# Tuning a minibinder against a Halobacterium DUF7344 protein

The surface that this binder covered was mostly helical, with aromatic and aliphatic side chains flanked by acidic ones and a loop at one end. It belonged to a DUF7344 domain-containing protein from Halobacterium.

Target sequence, possibly a single domain: MGGDDSPVYSLPDADDWRPSSGSGDVAPPPDALFGALADATRRRVLWYLLDESPAAVDELADVLAGWRLGDQHTVGPDEHDSVVAALHHTHLPILNDAGLVDYDDDDTTAAATPLAPVVEDTVRFACAYDAAFTGRR

Starting minibinder, 89 residues: RFIRRIRRAKNREELKAIVREAAAESDLSDERVEELERLFEEFAEALEAGDEERAREAADRLLNFARENNFERLVFIVYAVQYIFRRRR

Folding the sequences together gives this model.
Amino acid sequence: MGGDDSPVYSLPDADDWRPSSGSGDVAPPPDALFGALADATRRRVLWYLLDESPAAVDELADVLAGWRLGDQHTVGPDEHDSVVAALHHTHLPILNDAGLVDYDDDDTTAAATPLAPVVEDTVRFACAYDAAFTGRR
Amino acid sequence: RFIRRIRRAKNREELKAIVREAAAESDLSDERVEELERLFEEFAEALEAGDEERAREAADRLLNFARENNFERLVFIVYAVQYIFRRRR
């Protein structure tokens, strides 16, 4: 009897995280997205790149170093270079692997990918939460 | 790219020009732009004087202004200026 009109639970292809629409917008799997957002530096990188792409990595590092100075009232004399190293070795690779940022070790620039609207809104809400949390002074 | 221009800026007037250009790209009213310019002038003056406490207070006023007016680019500008010009001293 062909009584299988009920929804059939099938697993999506575990390796298929590409957007299903023809737009080409990026929509990573939820755990990849939220894993990328689980770090304050990566959230601020995304926040900057949403409106300032493409950006030179050394320019991004100046903004991030200024943010740390504001949070901690002091930074070491090598803060810019320390941030550049962290961006190259840790944060940009993670953001690139999650599909959120275009970055290559041979390039000195980073750019936000064309994020699906729900993904961009998620990033912006995460950054708004950061701002509201720190702005309780 | 305001950050690159900030790195090259040699004086307060060049910084003020960068902020004015960023404000022109915003939705701020002329009245709010005038207030922004006064706040930024106080910040730039404190930085030139090496008055860290006054510069911090001025930066806080600018960051509050940015939040109240949804002017996110100003936040990035303030952070970059704060770091870059502190290093020069």
């Amino acid at each position: 009897m062909g009584g299988d009109d009920s929804p059939v639970y099938s697993l999506p292809d575990a390796d298929d995280w590409r957007p299903s629409s023809g737009s080409g917008d990026v929509a990573p799997p939820p755990d990849a997205l939220f894993g990328a957002l689980a770090d304050a530096t990566r959230r601020r990188v995304l926040w900057y790149l949403l409106d300032e792409s493409p950006a030179a990595v050394d320019e991004l590092a100046d903004v991030l170093a200024g943010w740390r100075l504001g949070d901690q009232h002091t930074v070491g004399p090598d803060e810019h270079d320390s941030v550049v190293a962290a961006l190259h070795h840790t944060h940009l690779p993670i953001l690139n692997d999650a599909g959120l940022v275009d970055y290559d070790d041979d390039d000195t620039t980073a750019a936000a990918t064309p994020l699906a609207p729900v993904v961009e809104d998620t990033v912006r809400f995460a950054c708004a939460y950061d701002a509201a949390f720190t702005g309780r002074r | 790219r305001f950050i690159r221009r900030i790195r090259r800026a040699k004086n307060r007037e060049e910084l003020k020009a960068i902020v004015r250009e960023a404000a022109a790209e915003s939705d701020l009213s002329d009245e709010r732009v005038e207030e922004l310019e006064r706040l930024f002038e106080e910040f730039a003056e404190a930085l030139e004087a090496g008055d860290e406490e006054r510069a911090r207070e001025a930066a806080d006023r600018l960051l509050n202004f940015a939040r109240e007016n949804n002017f996110e680019r100003l936040v990035f500008i303030v952070y970059a200026v704060q770091y870059i010009f502190r290093r020069r001293r």

All structures and binding changes described here came from computational prediction, not from experiment.

The binder's fifth helix supplied most of the starting contacts. Its Phe76 lay against target Trp47, Tyr48, Glu52 and Val63, its Tyr79 covered target Gly66 and Trp67, and its Tyr83 reached target Ala65, Val75, Glu79 and His80. From the first helix, binder Arg4 and Arg7 formed salt bridges with the target's acidic residues. Each step mutated the running best, initially this starting design, and was judged against it.

## Step 1: A46G and R73E

In a word, the prediction for A46G with R73E was "worse". Binder Arg73 had formed a salt bridge with target Glu52, so reversing its charge probably created repulsion. Binder Ala46 had no stable target contact, but glycine can weaken a helix. The variant could not be placed reliably on the target, leaving both explanations tentative, and it was dropped.

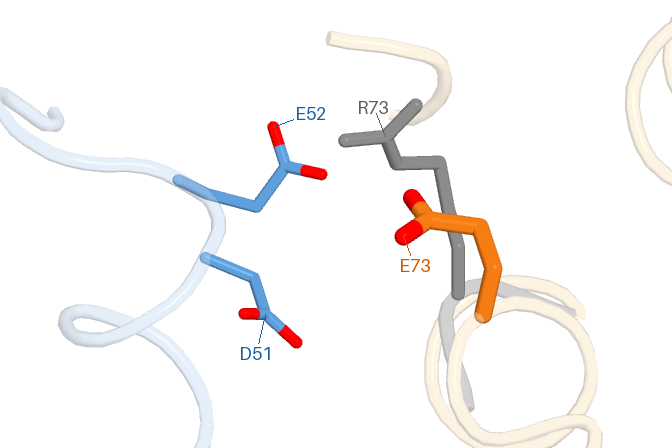
R73E near target Asp51 and Glu52, with the old side chain in gray, the new one in orange and target residues in blue. These views use one predicted model apiece and draw its polar contacts as dashes; the text goes by what most predictions agree on, which may be fewer bonds.

## Step 2: I3A and R67V

With I3A and R67V, the binder was predicted to hold the target less tightly. Binder Ile3 had touched target Glu59 and Val63, whereas the shorter alanine reached only Glu59, and binder Arg7 lost its salt bridge to target Asp58. The new Val67 met target Ala131, apparently without compensating. Neither mutation was kept.

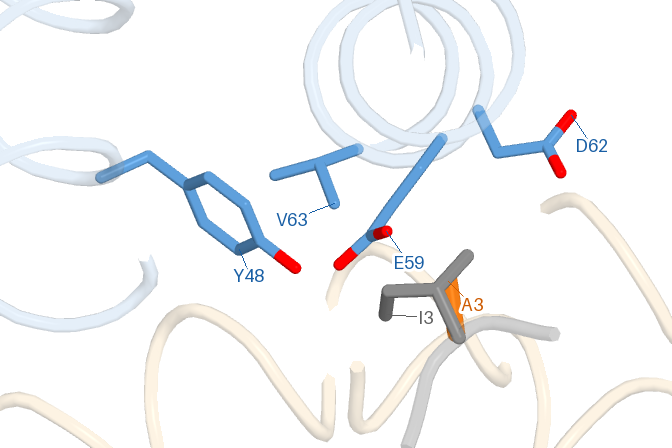
I3A beside target Tyr48, Glu59, Asp62 and Val63.

## Step 3: R56S

Following R56S, modelled binding was essentially unaltered. Binder Arg56, in the fourth helix, only grazed target His73, as did serine. The long, charged side chain seemed to contribute little here, and the starting design remained the running best.

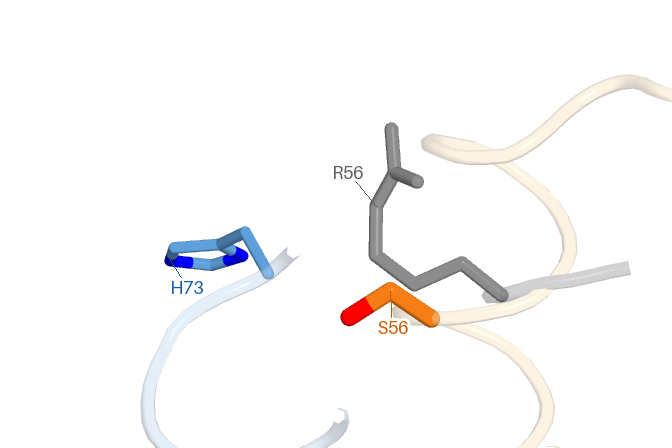
R56S beside target His73.

## Step 4: R86M

The computed effect of R86M was best summed up as neutral. Methionine rested against target Leu69 as arginine had, suggesting that this contact used the hydrocarbon part of the side chain more than its charge. Binder Glu72 lost its salt bridge to target Arg124 at no evident cost. The mutation was not adopted.

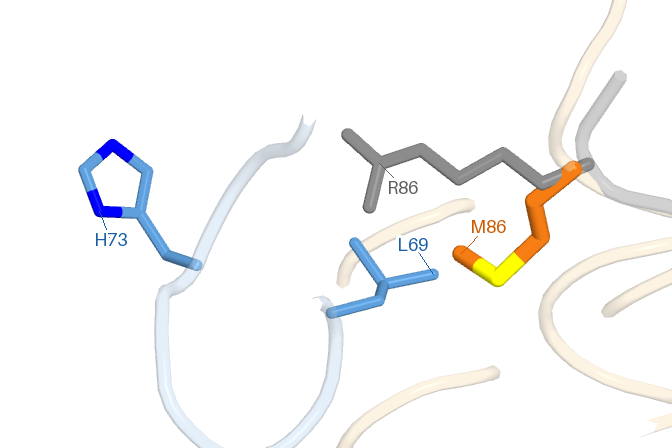
R86M near target Leu69 and His73.

## Step 5: D60A

With D60A, the binder was expected to bind about as tightly as before. Neither aspartate nor alanine at this fourth-helix position made a lasting target contact. The salt bridge from binder Arg7 to target Asp58 disappeared, hinting that it was dispensable. The running best stood.

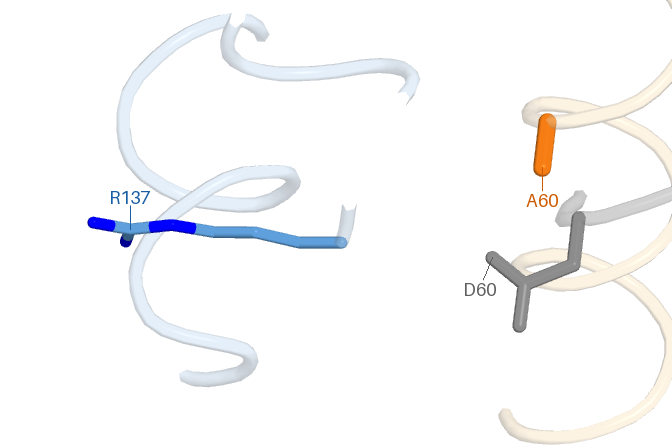
D60A with target Arg137.

## Step 6: A80K and R87H

Following A80K and R87H, predicted binding was greatly reduced. Binder Ala80 had sat just within reach of target Asp62 and Val63, where a long lysine may not have fitted despite the nearby negative charge. Binder Arg87 had only brushed target Asp62 and His80. No trustworthy bound arrangement emerged, and the pair was discarded with the cause unresolved.

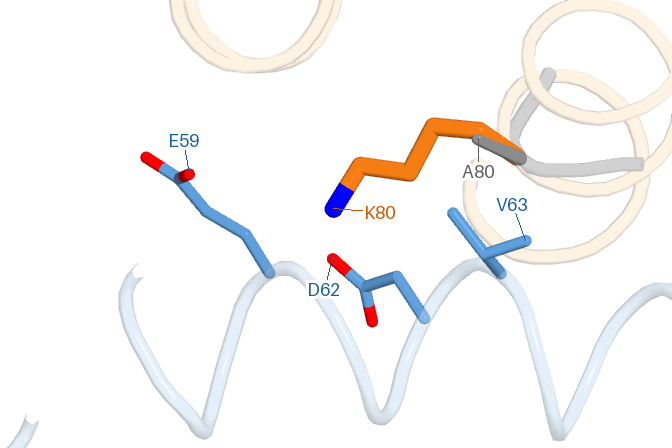
A80K near target Glu59, Asp62 and Val63, with the variant laid onto the earlier design's pose.

## Step 7: E72N

The short verdict on E72N was "much better" for predicted binding. Binder Glu72 had hydrogen-bonded to target Trp47 and paired with target Arg124, but it also lay close to the negatively charged target Asp51. Asparagine stayed against Trp47 and formed a hydrogen bond with Asp51. Turning a repulsive neighbour into a partner plausibly outweighed the lost salt bridge.

Elsewhere, binder Phe2 gained contact with target Tyr48 and Glu52, and binder Arg67 with target Ala131. This variant became the running best.

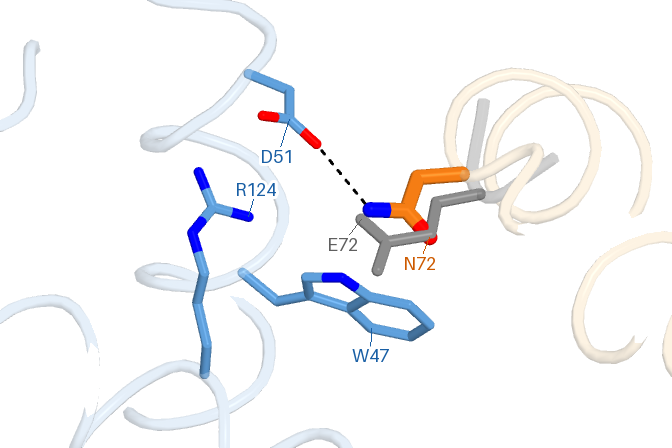
E72N among target Trp47, Asp51 and Arg124.

## Step 8: A80G and Q82F

With A80G and Q82F, the modelled binder held on far less tightly. Binder Gln82 had touched target Leu69 and hydrogen-bonded to the backbone of target Gly66; phenylalanine kept only the Leu69 contact. Binder Gly80 gave up alanine's light contacts and may have loosened the main binding helix. The recent gains at binder Phe2 and Arg67 also vanished. Either mutation could have been responsible, and both were dropped.

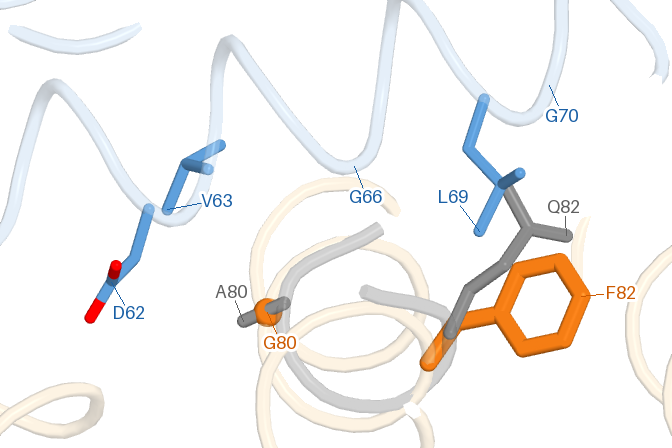
Q82F and A80G near target Asp62, Val63, Gly66 and Leu69.

## Step 9: Y79V and Q82Y

Following Y79V and Q82Y, computed binding was reduced. In the running best, binder Tyr79 lay over target Val63, Gly66 and Trp67 and hydrogen-bonded to Trp67. Valine touched the same residues but had no polar side-chain group to offer. Binder Tyr82 likewise stayed against target Leu69 without bonding to Gly66. Lost polar contacts or a poorer fit may have mattered, and the pair was set aside.

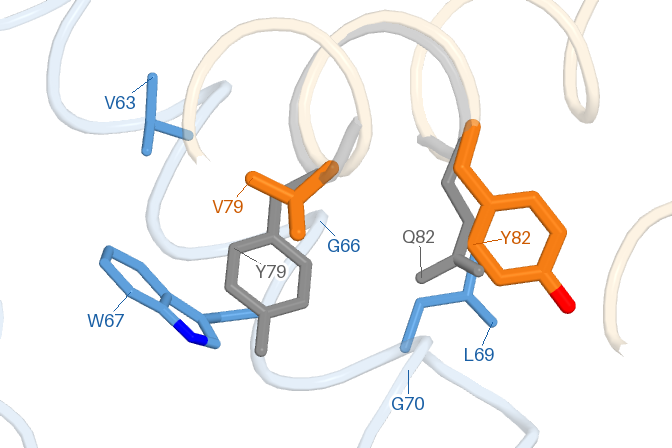
Y79V and Q82Y over target Val63, Gly66, Trp67 and Leu69.

## Step 10: R56L and Y79N

One word covered the prediction for R56L with Y79N: better. Binder Arg56 had rested on target His73, while leucine reached target Leu69 as well, a natural match between nonpolar side chains. Binder Asn79 preserved tyrosine's contacts with target Val63, Gly66 and Trp67, and its compact amide hydrogen-bonded to the Trp67 backbone.

Binder Val75 also gained contact with Trp67, although binder Arg67 left target Ala131. The benefit could not be assigned to either mutation alone. Both joined E72N in the running best.

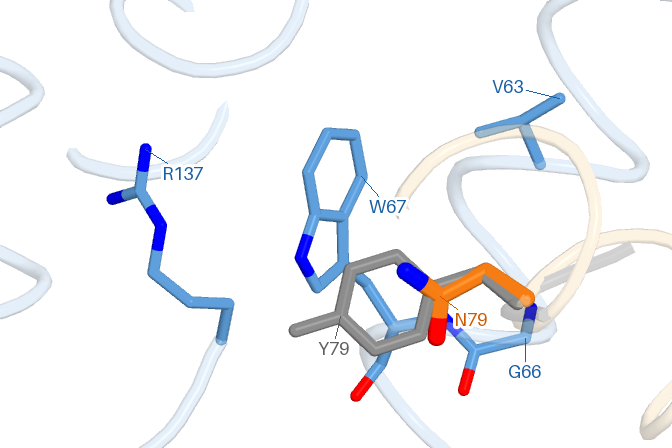
Y79N with target Val63, Gly66, Trp67 and Arg137.

## Step 11: N72S and F76H

With N72S and F76H, the binder was predicted to bind much less tightly. Serine preserved asparagine's contacts with target Trp47 and Asp51. Binder Phe76 had spanned target Trp47, Tyr48, Glu52, Val63 and Trp67, but histidine lost the last three and bonded to Asp51 instead. A smaller, more polar ring probably suited this largely hydrophobic patch poorly, even with a new hydrogen bond. The pair was not retained.

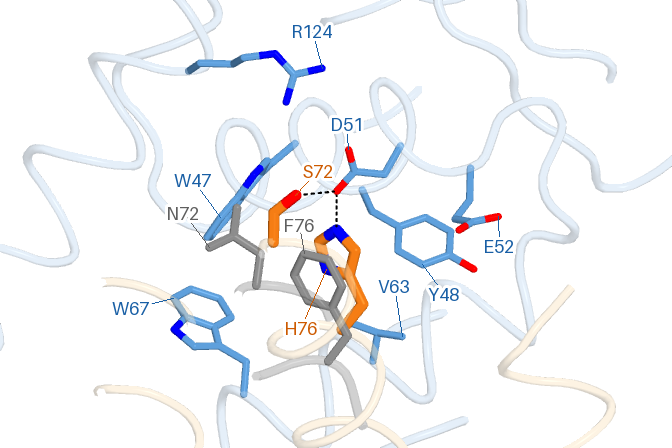
F76H and N72S among target Trp47, Tyr48, Asp51, Glu52, Val63 and Trp67.

## Step 12: L56F

Following L56F, expected binding was about the same. Phenylalanine covered target Leu69 and His73 as leucine had, so this loop-side site appeared to accept either hydrophobic shape. Binder Asn79 lost its hydrogen bond to the backbone of target Trp67 without a clear penalty. Leucine stayed.

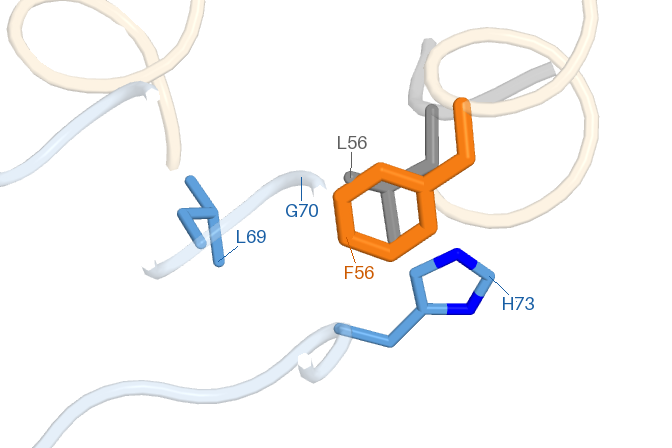
L56F beside target Leu69, Gly70 and His73.

## Step 13: N72S

Reduced to a word, the modelled effect of N72S alone was neutral. Serine lay against target Trp47 and hydrogen-bonded to both it and target Asp51, so another small, uncharged polar residue seemed able to do asparagine's job. This pointed to F76H as the likely cause of the loss in step 11. The running best kept Asn72.

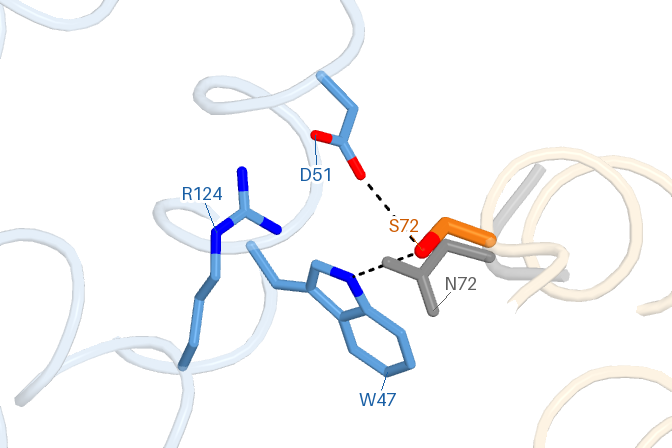
N72S among target Trp47, Asp51 and Arg124.

## Step 14: N72E

With N72E, the binder's predicted grip was far weaker. The restored glutamate made no persistent target contact, giving up asparagine's hold on target Trp47 and Asp51. Binder Leu56 also left target Leu69, and binder Asn79 lost its bond to target Trp67. As in step 7, the result suggested that a negative charge was unwelcome near Asp51. The reversion was rejected.

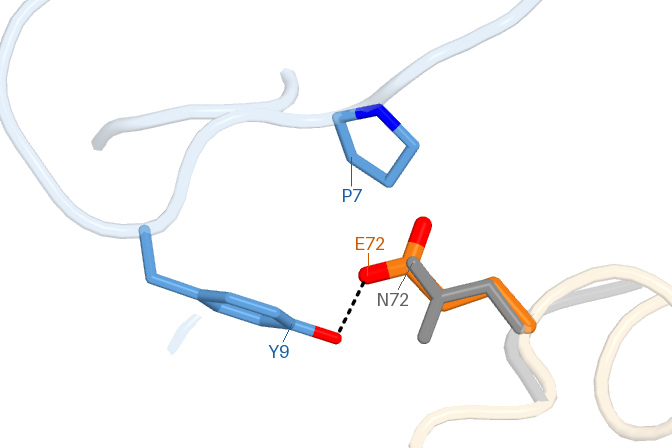
N72E with target Pro7 and Tyr9, the old binder laid onto the new pose.

## Step 15: Q82W

Following Q82W, computed binding fell sharply. Tryptophan pressed against target Gly66 and Leu69 but lacked glutamine's hydrogen bond to the Gly66 backbone. Farther away, binder Phe2, Arg7 and Asn72 lost interactions with target Glu52, Asp58 and Asp51, respectively. Such scattered losses suggested that the bulky ring disturbed the seating of the whole binder. Glutamine was retained.

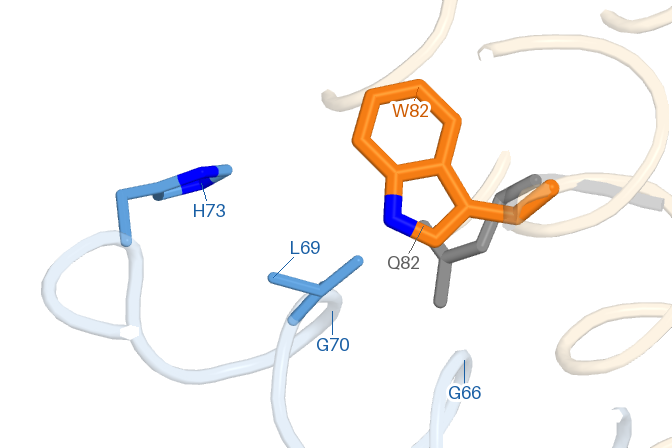
Q82W near target Gly66, Leu69, Gly70 and His73.

## Step 16: L63E and Y83M

The prediction for L63E with Y83M came down to "much worse". Binder Tyr83 had contacted target Asp62, Ala65, Val75, Glu79 and His80, bonding to the His80 backbone. Methionine, with neither ring nor hydroxyl, kept only Ala65.

Binder Leu63 had no regular target contact, and its replacement merely skimmed target Trp67, though the added charge might have unsettled the binder's fold. A new salt bridge from binder Arg87 to target Asp62 did not rescue the pair, which was dropped. Losing tyrosine's broad footprint was a plausible but unproven cause.

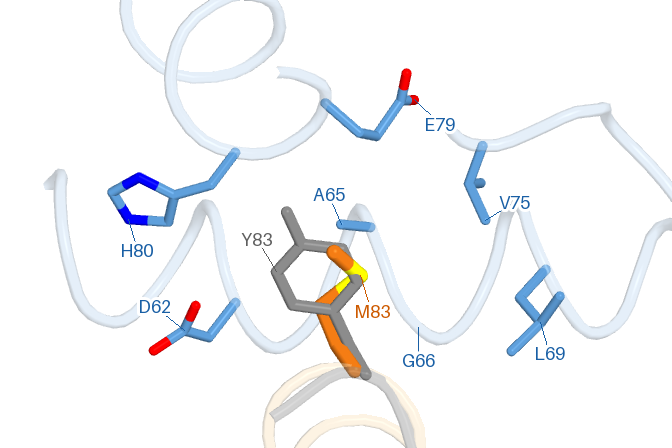
Y83M among target Asp62, Ala65, Val75, Glu79 and His80.

## Step 17: N79V

With N79V, the binder was expected to bind far less tightly. Valine still touched target Val63, Gly66 and Trp67 but could not bond to the Trp67 backbone, and binder Phe76 lost contact with Val63. The same hydrogen bond had vanished harmlessly in step 12, so its loss was unlikely to be the whole explanation. Valine's branching near the backbone may also have suited the helix or its fit poorly. Asparagine stayed.

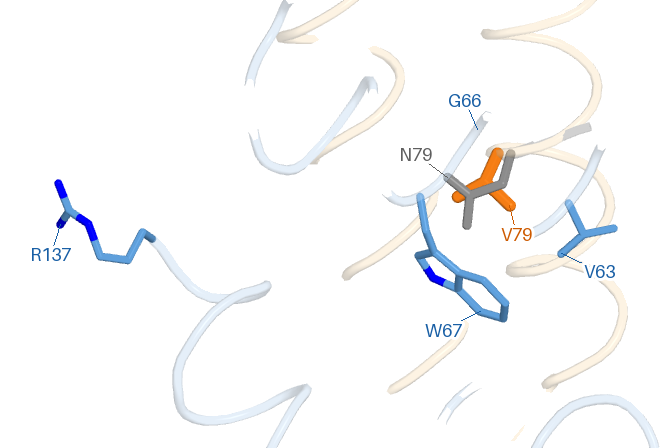
N79V with target Val63, Gly66, Trp67 and Arg137.

## Step 18: N72R

Following N72R, modelled binding was reduced. Arginine lay against target Trp47 and formed a salt bridge with target Asp51, but it also approached the positively charged target Arg124. With opposite charges flanking this site, a binder residue of either sign apparently met some repulsion. The running best was unchanged.

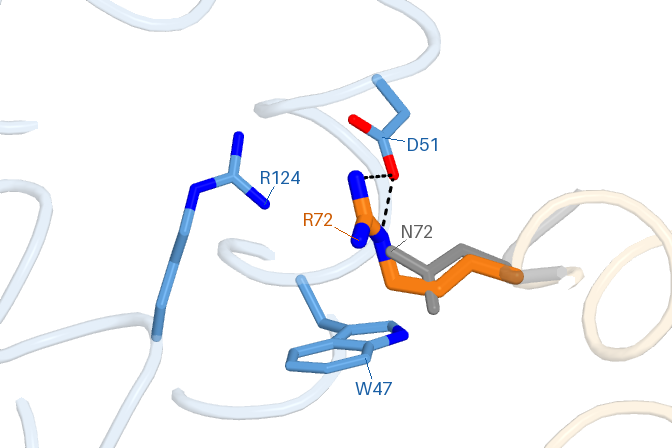
N72R among target Trp47, Asp51 and Arg124.

## Step 19: L56F and Q82L

In a word, L56F with Q82L was predicted to be neutral. Binder Phe56 again covered target Leu69 and His73. Binder Leu82 kept the Leu69 contact without glutamine's bond to target Gly66, which binder Tyr83 now touched, and binder Asn79 again lost its bond to target Trp67. Leucine's acceptability suggested that aromatic bulk at binder position 82 had been more troublesome than the missing hydrogen bond. The pair was not carried forward.

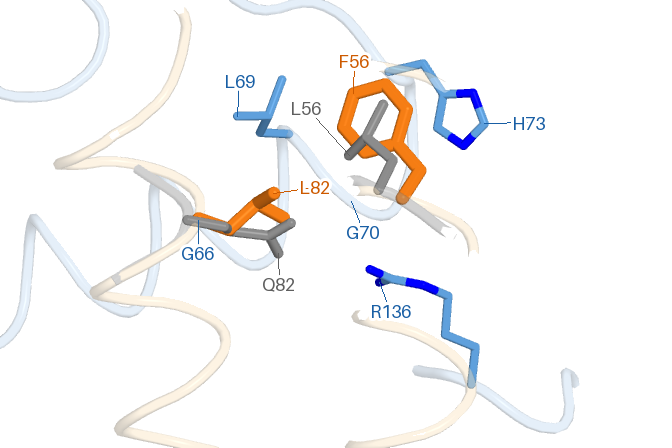
Q82L and L56F near target Gly66, Leu69, Gly70 and His73.

## What the target favored

The best design overall came from step 10 and carried R56L, E72N and Y79N. Its predicted binding was far better than that of the starting design, and its interface was modelled with confidence.

Final sequence: RFIRRIRRAKNREELKAIVREAAAESDLSDERVEELERLFEEFAEALEAGDEERALEAADRLLNFARENNFNRLVFIVNAVQYIFRRRR

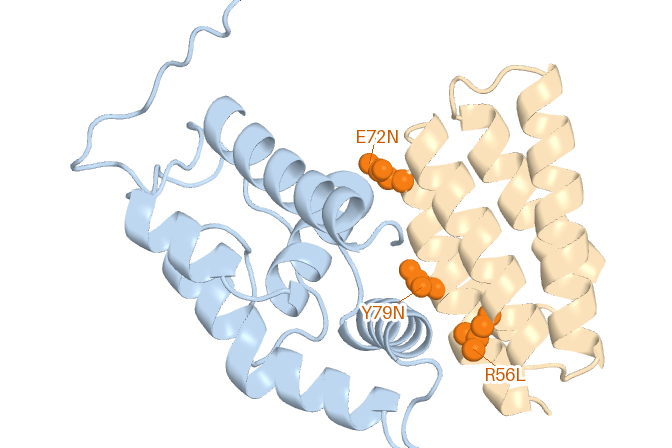
The final complex, with the target in pale blue, the binder in pale orange and side chains that differ from the start as orange spheres.

The predictions favored an interface built on the binder's fifth helix. The clearest preference was at binder position 72, for a small, uncharged hydrogen-bonding residue, asparagine or serine, beside target Trp47 and Asp51. At binder position 79, asparagine was strongly preferred to valine over target Gly66 and Trp67. The broad aromatic contacts of binder Phe76 and Tyr83 appeared worth preserving, although both were changed only in pairs.

Around that core, leucine or phenylalanine at binder position 56 suited target Leu69 and His73, while glutamine or leucine served at binder position 82. Paired mutations gave weaker support for keeping binder Ile3 against target Val63, binder Arg73 opposite target Glu52, and a small, helix-friendly alanine at binder position 80.

The predictions argued against giving the binder a charge of either sign at position 72, histidine at 76, valine at 79 or a bulky aromatic ring at 82.